Antibody Fv design against a DUF1447 family protein

The target is a DUF1447 family protein from the Terrabacteria group. Its binding site takes in the N-terminus, parts of two internal helices, and the strand and short helix near the C-terminus.

Target sequence: MKVYKLNYQHHKDIVDDNVLTMFVTADNQDEVEAFAKKLHYKIEHLSPLTKKEFEDEKAKDSHYRLEHVDHYLN

Starting Fv: VH: EVQLQQSGAELARPGASVKLSCKASGYTYEVDIFQWVKQRPGQGLEWIGAIFLNTGKTRYIQNFKGKATLTADKSSSTAYMQLSSLASEDSAVYYCARLVKEIGQPPEEYWGQGTSVTVSS VL: DIVMTQSPASLSMAIGEKVTIRCITSTDEFVLINWYQQKPGEPPKLLISEEGQRQPGVPSRFSSSGYGTDFVFTIENMLSEDVADYYCLQNSGPPYTFGGGTKLEIK

Predicted structure:
Amino acid sequence: MKVYKLNYQHHKDIVDDNVLTMFVTADNQDEVEAFAKKLHYKIEHLSPLTKKEFEDEKAKDSHYRLEHVDHYLN
Amino acid sequence: EVQLQQSGAELARPGASVKLSCKASGYTYEVDIFQWVKQRPGQGLEWIGAIFLNTGKTRYIQNFKGKATLTADKSSSTAYMQLSSLASEDSAVYYCARLVKEIGQPPEEYWGQGTSVTVSS
Amino acid sequence: DIVMTQSPASLSMAIGEKVTIRCITSTDEFVLINWYQQKPGEPPKLLISEEGQRQPGVPSRFSSSGYGTDFVFTIENMLSEDVADYYCLQNSGPPYTFGGGTKLEIK
Repeated sequence: MKVYKLNYQHHKDIVDDNVLTMFVTADNQDEVEAFAKKLHYKIEHLSPLTKKEFEDEKAKDSHYRLEHVDHYLN
Repeated sequence: EVQLQQSGAELARPGASVKLSCKASGYTYEVDIFQWVKQRPGQGLEWIGAIFLNTGKTRYIQNFKGKATLTADKSSSTAYMQLSSLASEDSAVYYCARLVKEIGQPPEEYWGQGTSVTVSS
Repeated sequence: DIVMTQSPASLSMAIGEKVTIRCITSTDEFVLINWYQQKPGEPPKLLISEEGQRQPGVPSRFSSSGYGTDFVFTIENMLSEDVADYYCLQNSGPPYTFGGGTKLEIK
């Protein structure tokens, strides 16, 4: 299992002035893309995190959003 | 307040099968997962498997593949676990737990009170 | 399947002391940990969800942390109401696995 940092918007037709961030657990990038497609998110940026990078991200914001693609995909 | 209703105690003979049920309130969630956990008397918790109510997807720990079969009825928000080929080591309390979540909201987890299964000759 | 090795198996503590319980994973991959409390005759109760999030109504004296493959559950200032069994659960997508448990008693 990997953790990805996902920068996204709610709809690809939305003007690009409110990019959101979440962390997503998945086995690979294709799963994160399928998750984003299912939830109608436009991906602005997507990258895997190391354990250290994820700890650093959590330290920046204690109220981060974490999602598990396995909860949404068949 | 109780969110899950588990079926009553089961008394079974070796080699038989039993089917346990876990009924939730009729409200459904975007993420709705029923999990099953075994606990033998005086022993720890063993995770058995899960069923995703909305998709029917199942996951099992290796030791319970072939022993447990998970099904669900989405219309009644009821999960089932069938235990087959019962033996004395299957005598335990079986808990169901429900993980529910709406998109972008924190998850909530609810537990049933458990169902006792006793296997005796 | 990921193996969770939980220690100690039992622990006796005085009121006001710090409780420390550890779980070690069999994998170097990402693992997320839930911590549960169970009192006799009751179902387990989730105390701390993945990444140290306390559930509503759980006192701040309960906390958790993780480093590498090591995960630690802490109770600051033990109270008599904390007497229970405690379990870690790795929650890295199904299938999940419990640690062996820790029986916490008052000295």

All complexes here are modeled, and the binding outcomes are predictions drawn from them, not measurements. The prefixes H: and L: mark the binder's heavy and light chains, and unprefixed residues belong to the target. Numbering is sequential along each chain rather than by an antibody scheme.

At the start, H:Val31, H:Ile33 and H:Phe52 surround His71. H:Lys57 and H:Arg59 form salt bridges with Asp70, as H:Lys101 does with Glu67. L:Phe30 lies on a patch that includes Val3, Lys51 and Phe54. Each mutant is built from and compared with the running best, initially this design.

1. The mutant with H:R59F, L:E29K, L:F30W and L:E51V is predicted to bind more weakly. The salt bridges to Asp70 disappear, as does the hydrogen bond from L:Glu29 to the Met1 backbone. L:Trp30 covers much the same patch as phenylalanine, and the new reach of L:Val51 to Phe54 and Lys58 apparently cannot offset the polar losses.

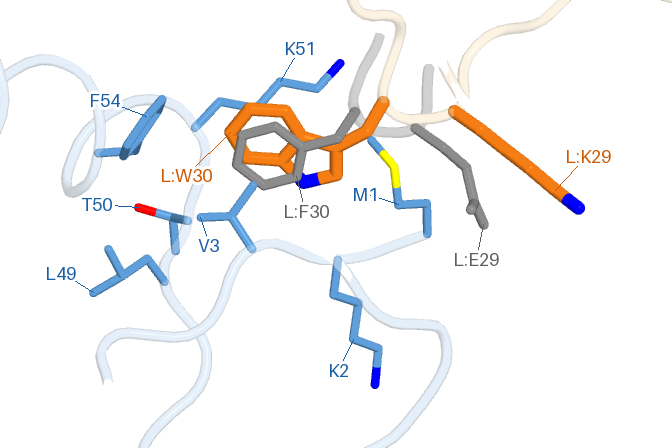
L:F30W and L:E29K near Met1, Val3, Lys51 and Phe54, with old side chains in gray, new ones in orange and target residues in blue. Only one of the repeated predictions is pictured each time, with dashes for its possible hydrogen bonds; the text goes by what most predictions agree on, which may be fewer bonds.

2. Pairing H:K57N with L:F30L weakens predicted binding. Neutral H:Asn57 hydrogen-bonds to the Asn74 backbone but cannot keep the salt bridge to Asp70, and H:Arg59 loses its bridge too. The smaller L:Leu30 retains only Met1 and Val3, letting go of the helix bearing Lys51 and Phe54.

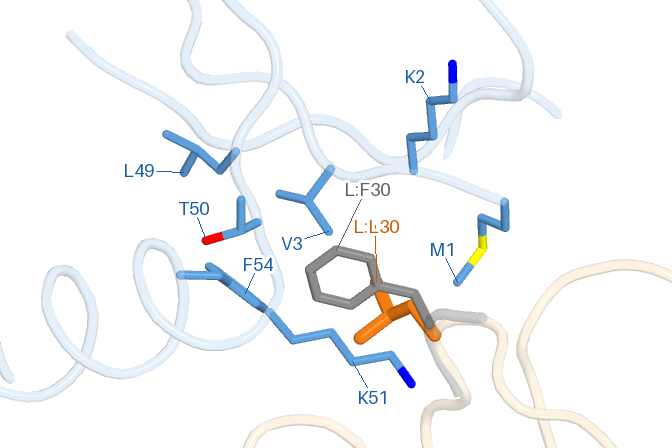
L:F30L beside Met1, Val3, Lys51 and Phe54.

3. With H:V31G, H:K57A and L:D28N, the Fv is predicted to bind far more weakly. The model cannot place it reliably, so the new contacts are unknown. Removing the valine that rests on His71 and Tyr72 and the lysine that holds Asp70 plausibly undermines the heavy chain's grip.

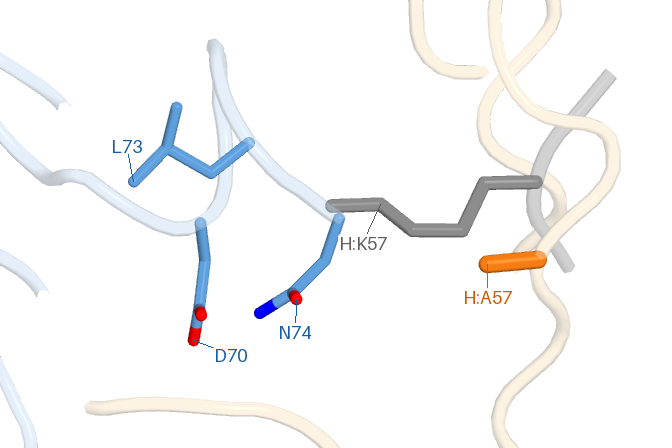
H:K57A beside Asp70, Leu73 and Asn74.

4. Far weaker binding is predicted for H:I33L, H:R59H and H:K101R, and no dependable complex emerges. The original residues engage His71, Asp70 and Glu67, respectively. The swaps look mild, but leucine branches differently, histidine is shorter and mostly neutral, and arginine has a bulkier tip.

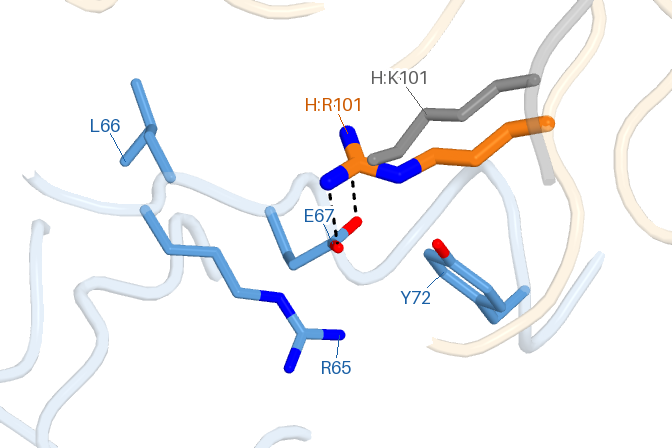
H:K101R near Arg65, Glu67 and Tyr72.

5. The combination of H:I33R, H:R59G, L:E50R and L:P94R is predicted to bind much more weakly. L:Arg50 gains a salt bridge to Asp70, but the heavy chain loses its own, and H:Arg33 only grazes His71, where isoleucine sat snugly. These added charges seem a poor substitute for the original fit.

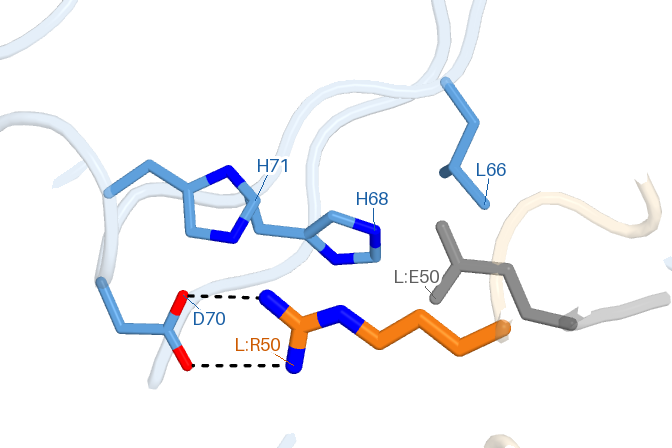
L:E50R with Leu66, His68, Asp70 and His71.

6. Together, H:K57H, H:L99Y, H:K101Y and L:F30M sharply reduce predicted binding and leave the binding geometry uncertain. Losing the lysines that pair with Asp70 and Glu67 is a possible cause, though no mutation can be singled out.

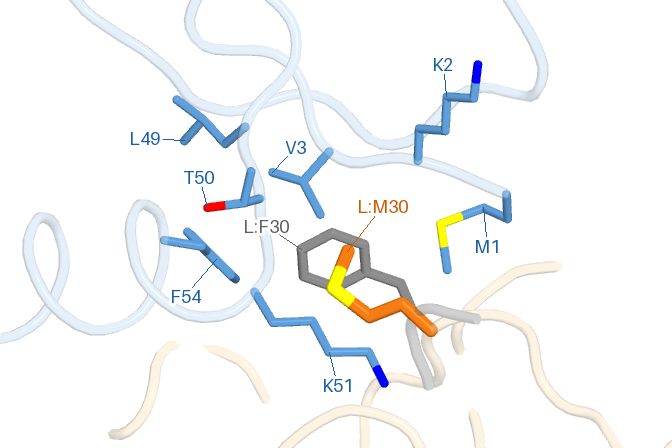
L:F30M near Met1, Val3, Lys51 and Phe54.

7. The mutant carrying H:K57Y, L:F30I and L:G93E is predicted to bind more tightly and becomes the running best. H:Tyr57 gives up the lysine's bonds to Asp70 but stays against Asn74, which H:Phe52 and H:Thr55 now also engage. L:Ile30 keeps Val3, Lys51 and Phe54 with a compact hydrophobic side chain. L:Glu93 hydrogen-bonds to the Met1 backbone, although it sits near the like-charged Asp27. Gains at the target's termini may outweigh the lost salt bridge.

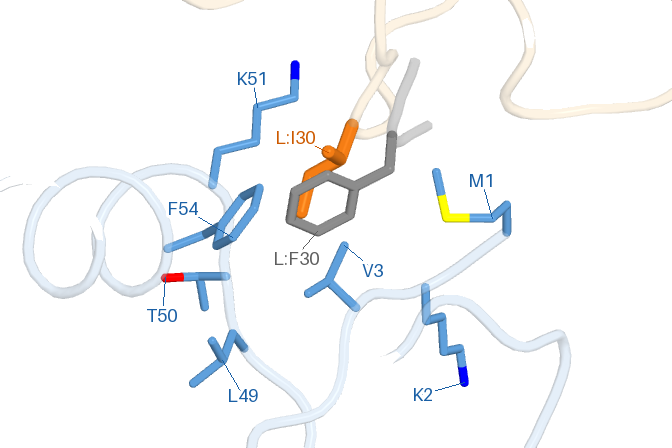
L:F30I beside Val3, Lys51 and Phe54.

8. Introducing H:Y57F and L:I30L gives weaker predicted binding. H:Phe57 still meets Asn74, and L:Leu30 still meets Val3, Lys51 and Phe54, so the contacts do not explain the drop. The tyrosine hydroxyl, the branching of isoleucine or both may matter.

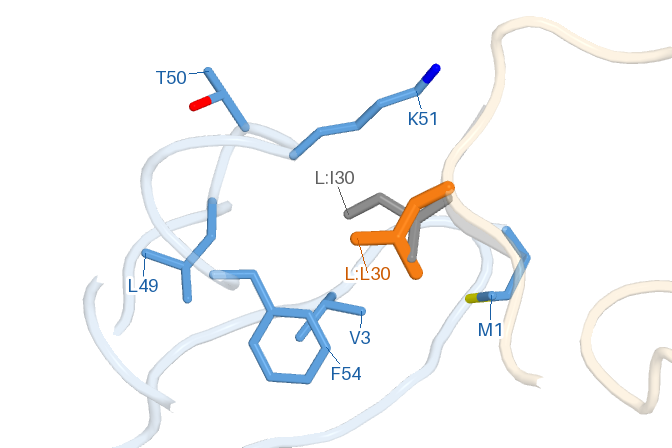
L:I30L beside Val3, Lys51 and Phe54.

9. An Fv bearing H:F52P, H:Y57F, L:E51Y and L:Y96E is predicted to bind far more weakly. Proline removes the ring that lies against His71 and Asn74, and H:Thr55 also loses Asn74, suggesting a disturbed CDR-H2 loop. L:Tyr51 stays on Leu66 and reaches Lys58, while L:Glu96 makes no lasting contact.

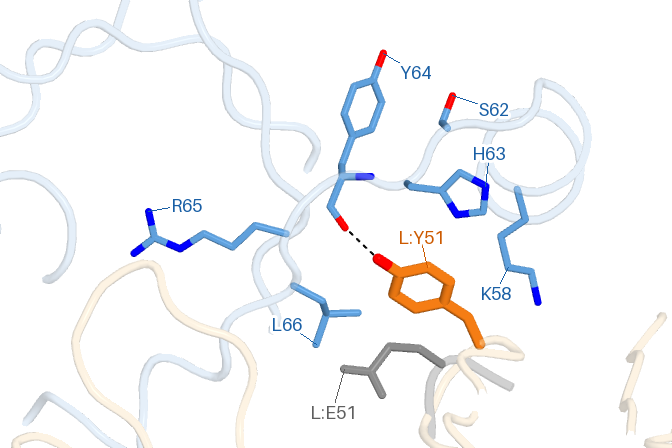
L:E51Y among Lys58, Tyr64 and Leu66.

10. Tighter binding is predicted for H:F52Y, H:P106E, L:Q53I and L:P94Y, and all four join the running best. H:Tyr52 preserves the ring's contacts with His71 and Asn74 and adds a hydrogen bond to Asp70, while H:Arg59 loses its salt bridge there. Elsewhere, the L:Gly68 backbone bonds to Glu55, and L:Glu93 is no longer close to Asp27. The other new residues touch the target lightly at most, so the H:Tyr52 hydroxyl is a plausible but unproven contributor.

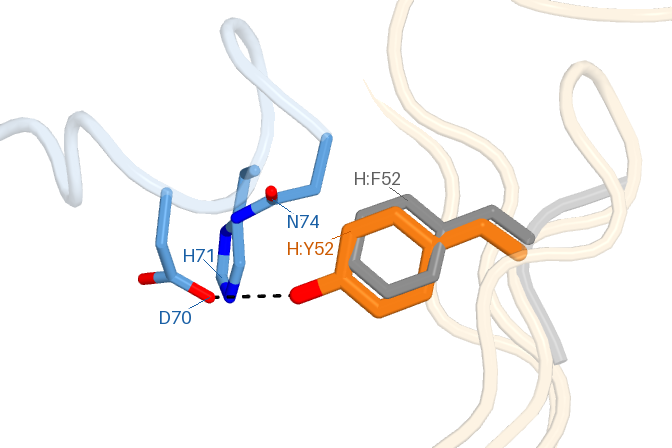
H:F52Y with Asp70, His71 and Asn74.

11. With H:Y52W, H:Y57I, H:L99E and L:Y94M, predicted binding falls steeply, and the modeled arrangement is unreliable. Tryptophan lacks the hydroxyl that bonds to Asp70, and H:Glu99 might place an unpaired charge beside His71.

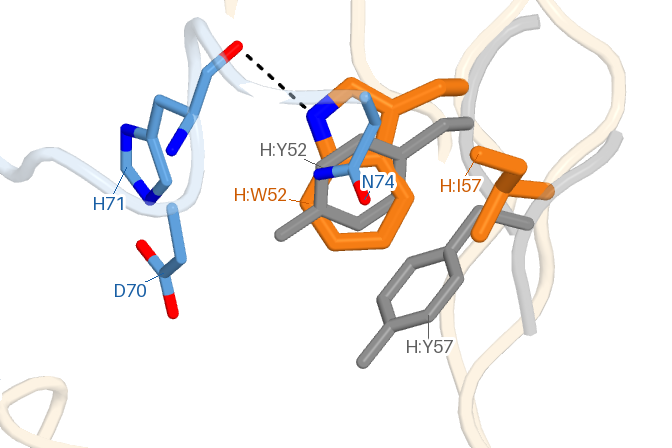
H:Y52W and H:Y57I near Asp70, His71 and Asn74.

12. The mutant combining H:I33S, H:Y52H and H:I103M is predicted to bind much more weakly. There is no trustworthy complex to inspect. Smaller, more polar side chains may leave His71 poorly enclosed, and flexible methionine may fit Leu39 less well than isoleucine.

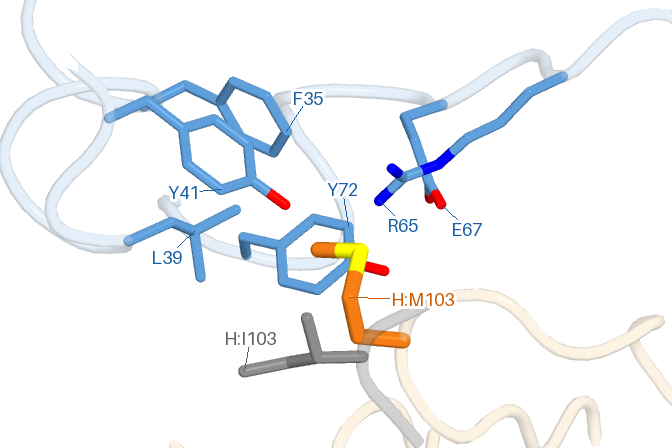
H:I103M near Phe35, Leu39, Tyr41 and Tyr72.

13. H:G104S and L:I30L make predicted binding far weaker. H:Ser104 turns a glancing contact with Arg65 into a hydrogen bond, and L:Leu30 adds Met1 to its patch, so the contacts do not account for the result. Glycine may allow a CDR-H3 backbone shape that serine resists, or leucine may fit less well.

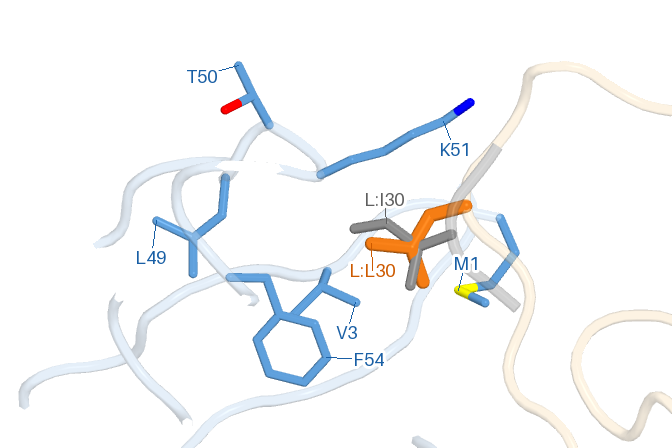
L:I30L with Met1, Val3, Lys51 and Phe54.

14. Carrying H:Y52R and H:L99Y, the Fv is predicted to bind more weakly. H:Arg52 exchanges the Asp70 hydrogen bond for bonds to the His71 and Asn74 backbones, and brings its positive charge close to Lys38. H:Tyr99 settles against His71, which leucine only brushes, so the arginine seems the likelier liability.

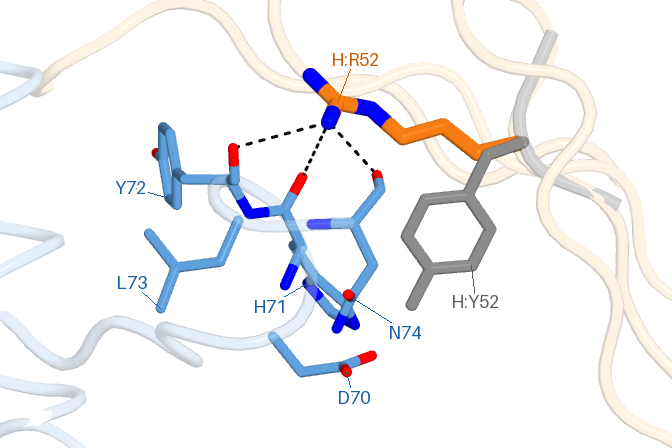
H:Y52R beside Asp70, His71 and Asn74.

15. Weaker binding is predicted for H:Y52N with L:N91Y. H:Asn52 bonds to the target backbone but loses Asp70 and has no ring to lay on His71. L:Tyr91 presses against His68, while L:Glu50 loses its hydrogen bond and packing there, perhaps crowded out.

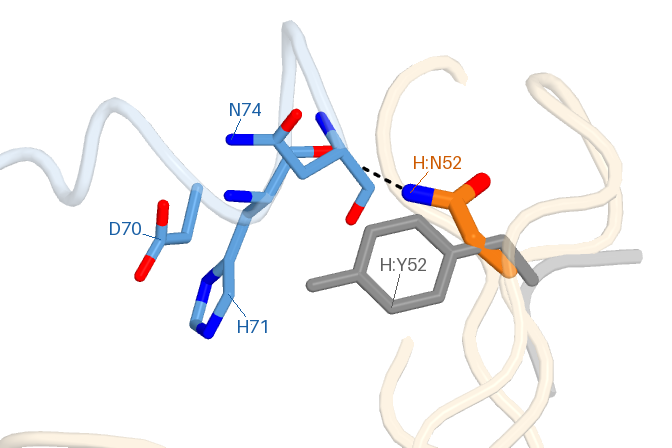
H:Y52N beside Asp70, His71 and Asn74.

16. The set H:T55M, H:Y57F, H:I103V and L:L32N is predicted to bind far more weakly, with no well-defined placement on the target. Methionine lacks the threonine hydroxyl suited to bonding with Asn74, while valine and asparagine offer less hydrophobic surface to Leu39 and Leu66. Any of these could contribute.

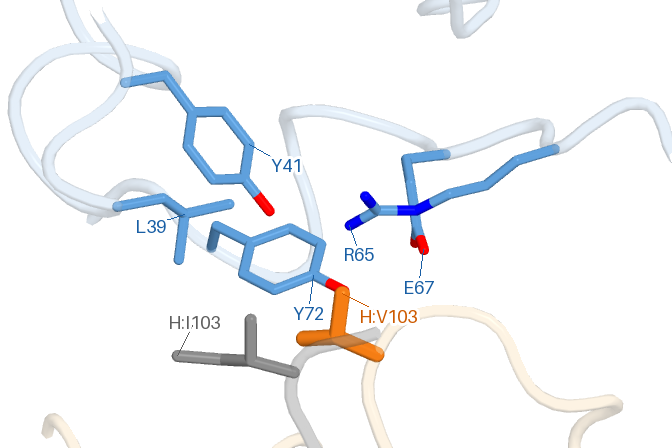
H:I103V near Leu39, Tyr41 and Tyr72.

17. With H:L99Y and H:I103P, the mutant is predicted to bind more tightly and becomes the running best. H:Tyr99 makes fuller contact with His71 than leucine does. H:Pro103 keeps Leu39 and adds Tyr72, and the neighboring H:Gly104 backbone now hydrogen-bonds to Glu67, possibly because proline sets the loop's shape. H:L99Y also appears in mutants 6 and 14, so it does not guarantee a gain.

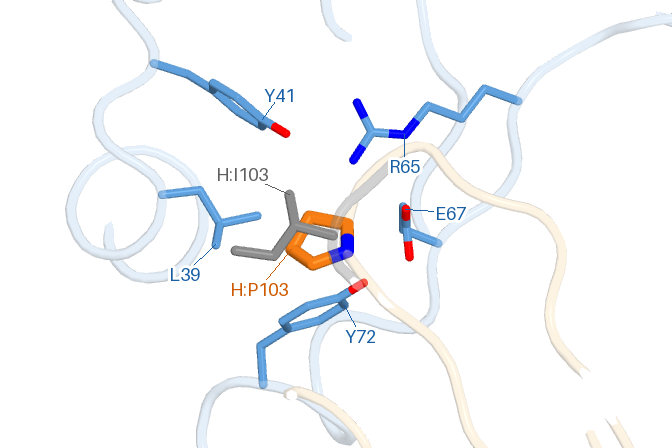
H:I103P near Leu39, Glu67 and Tyr72.

The overall best is mutant 17, which also carries the mutations of mutants 7 and 10. It is predicted to bind far more tightly than the starting Fv, and its interface is modeled with confidence.

Final Fv: VH: EVQLQQSGAELARPGASVKLSCKASGYTYEVDIFQWVKQRPGQGLEWIGAIYLNTGYTRYIQNFKGKATLTADKSSSTAYMQLSSLASEDSAVYYCARYVKEPGQEPEEYWGQGTSVTVSS VL: DIVMTQSPASLSMAIGEKVTIRCITSTDEIVLINWYQQKPGEPPKLLISEEGIRQPGVPSRFSSSGYGTDFVFTIENMLSEDVADYYCLQNSEYPYTFGGGTKLEIK

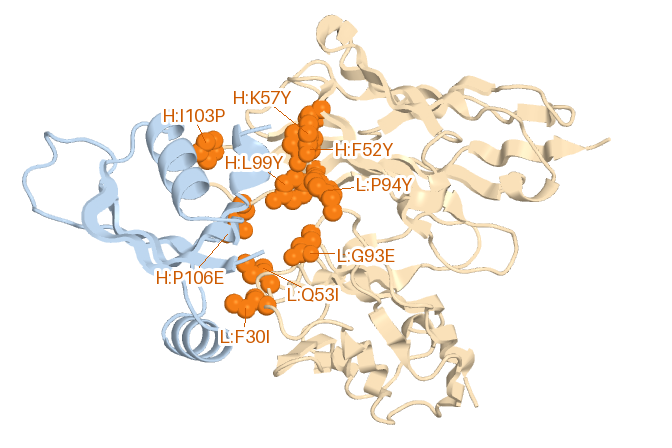
The final complex, with the target in pale blue, the binder in pale orange and side chains that differ from the start as orange spheres.

The predictions favor a heavy chain that wraps the target's C-terminal segment in aromatic and hydrophobic side chains. H:Val31, H:Ile33, H:Tyr52 and H:Tyr99 enclose His71, H:Tyr52 hydrogen-bonds to Asp70, and H:Thr55 and H:Tyr57 hold Asn74. Salt bridges to Asp70 appear dispensable in this setting. In CDR-H3, the favored arrangement has a positive H:Lys101 and the H:Gly104 backbone at Glu67, with compact, nonpolar H:Pro103 against Leu39 and Tyr72.

On the light chain, the predictions favor beta-branched L:Ile30 at Val3, Lys51 and Phe54, hydrophobic L:Leu32 at Leu66, and hydrogen bonds from L:Glu50 to His68 and from L:Glu93 to Met1. They disfavor mutants that put leucine at L:30, replace H:Ile33 or H:Lys101, or exchange H:Tyr52 or H:Tyr57, even for another aromatic residue. Every mutant changes several positions, so these preferences are inferred from combinations.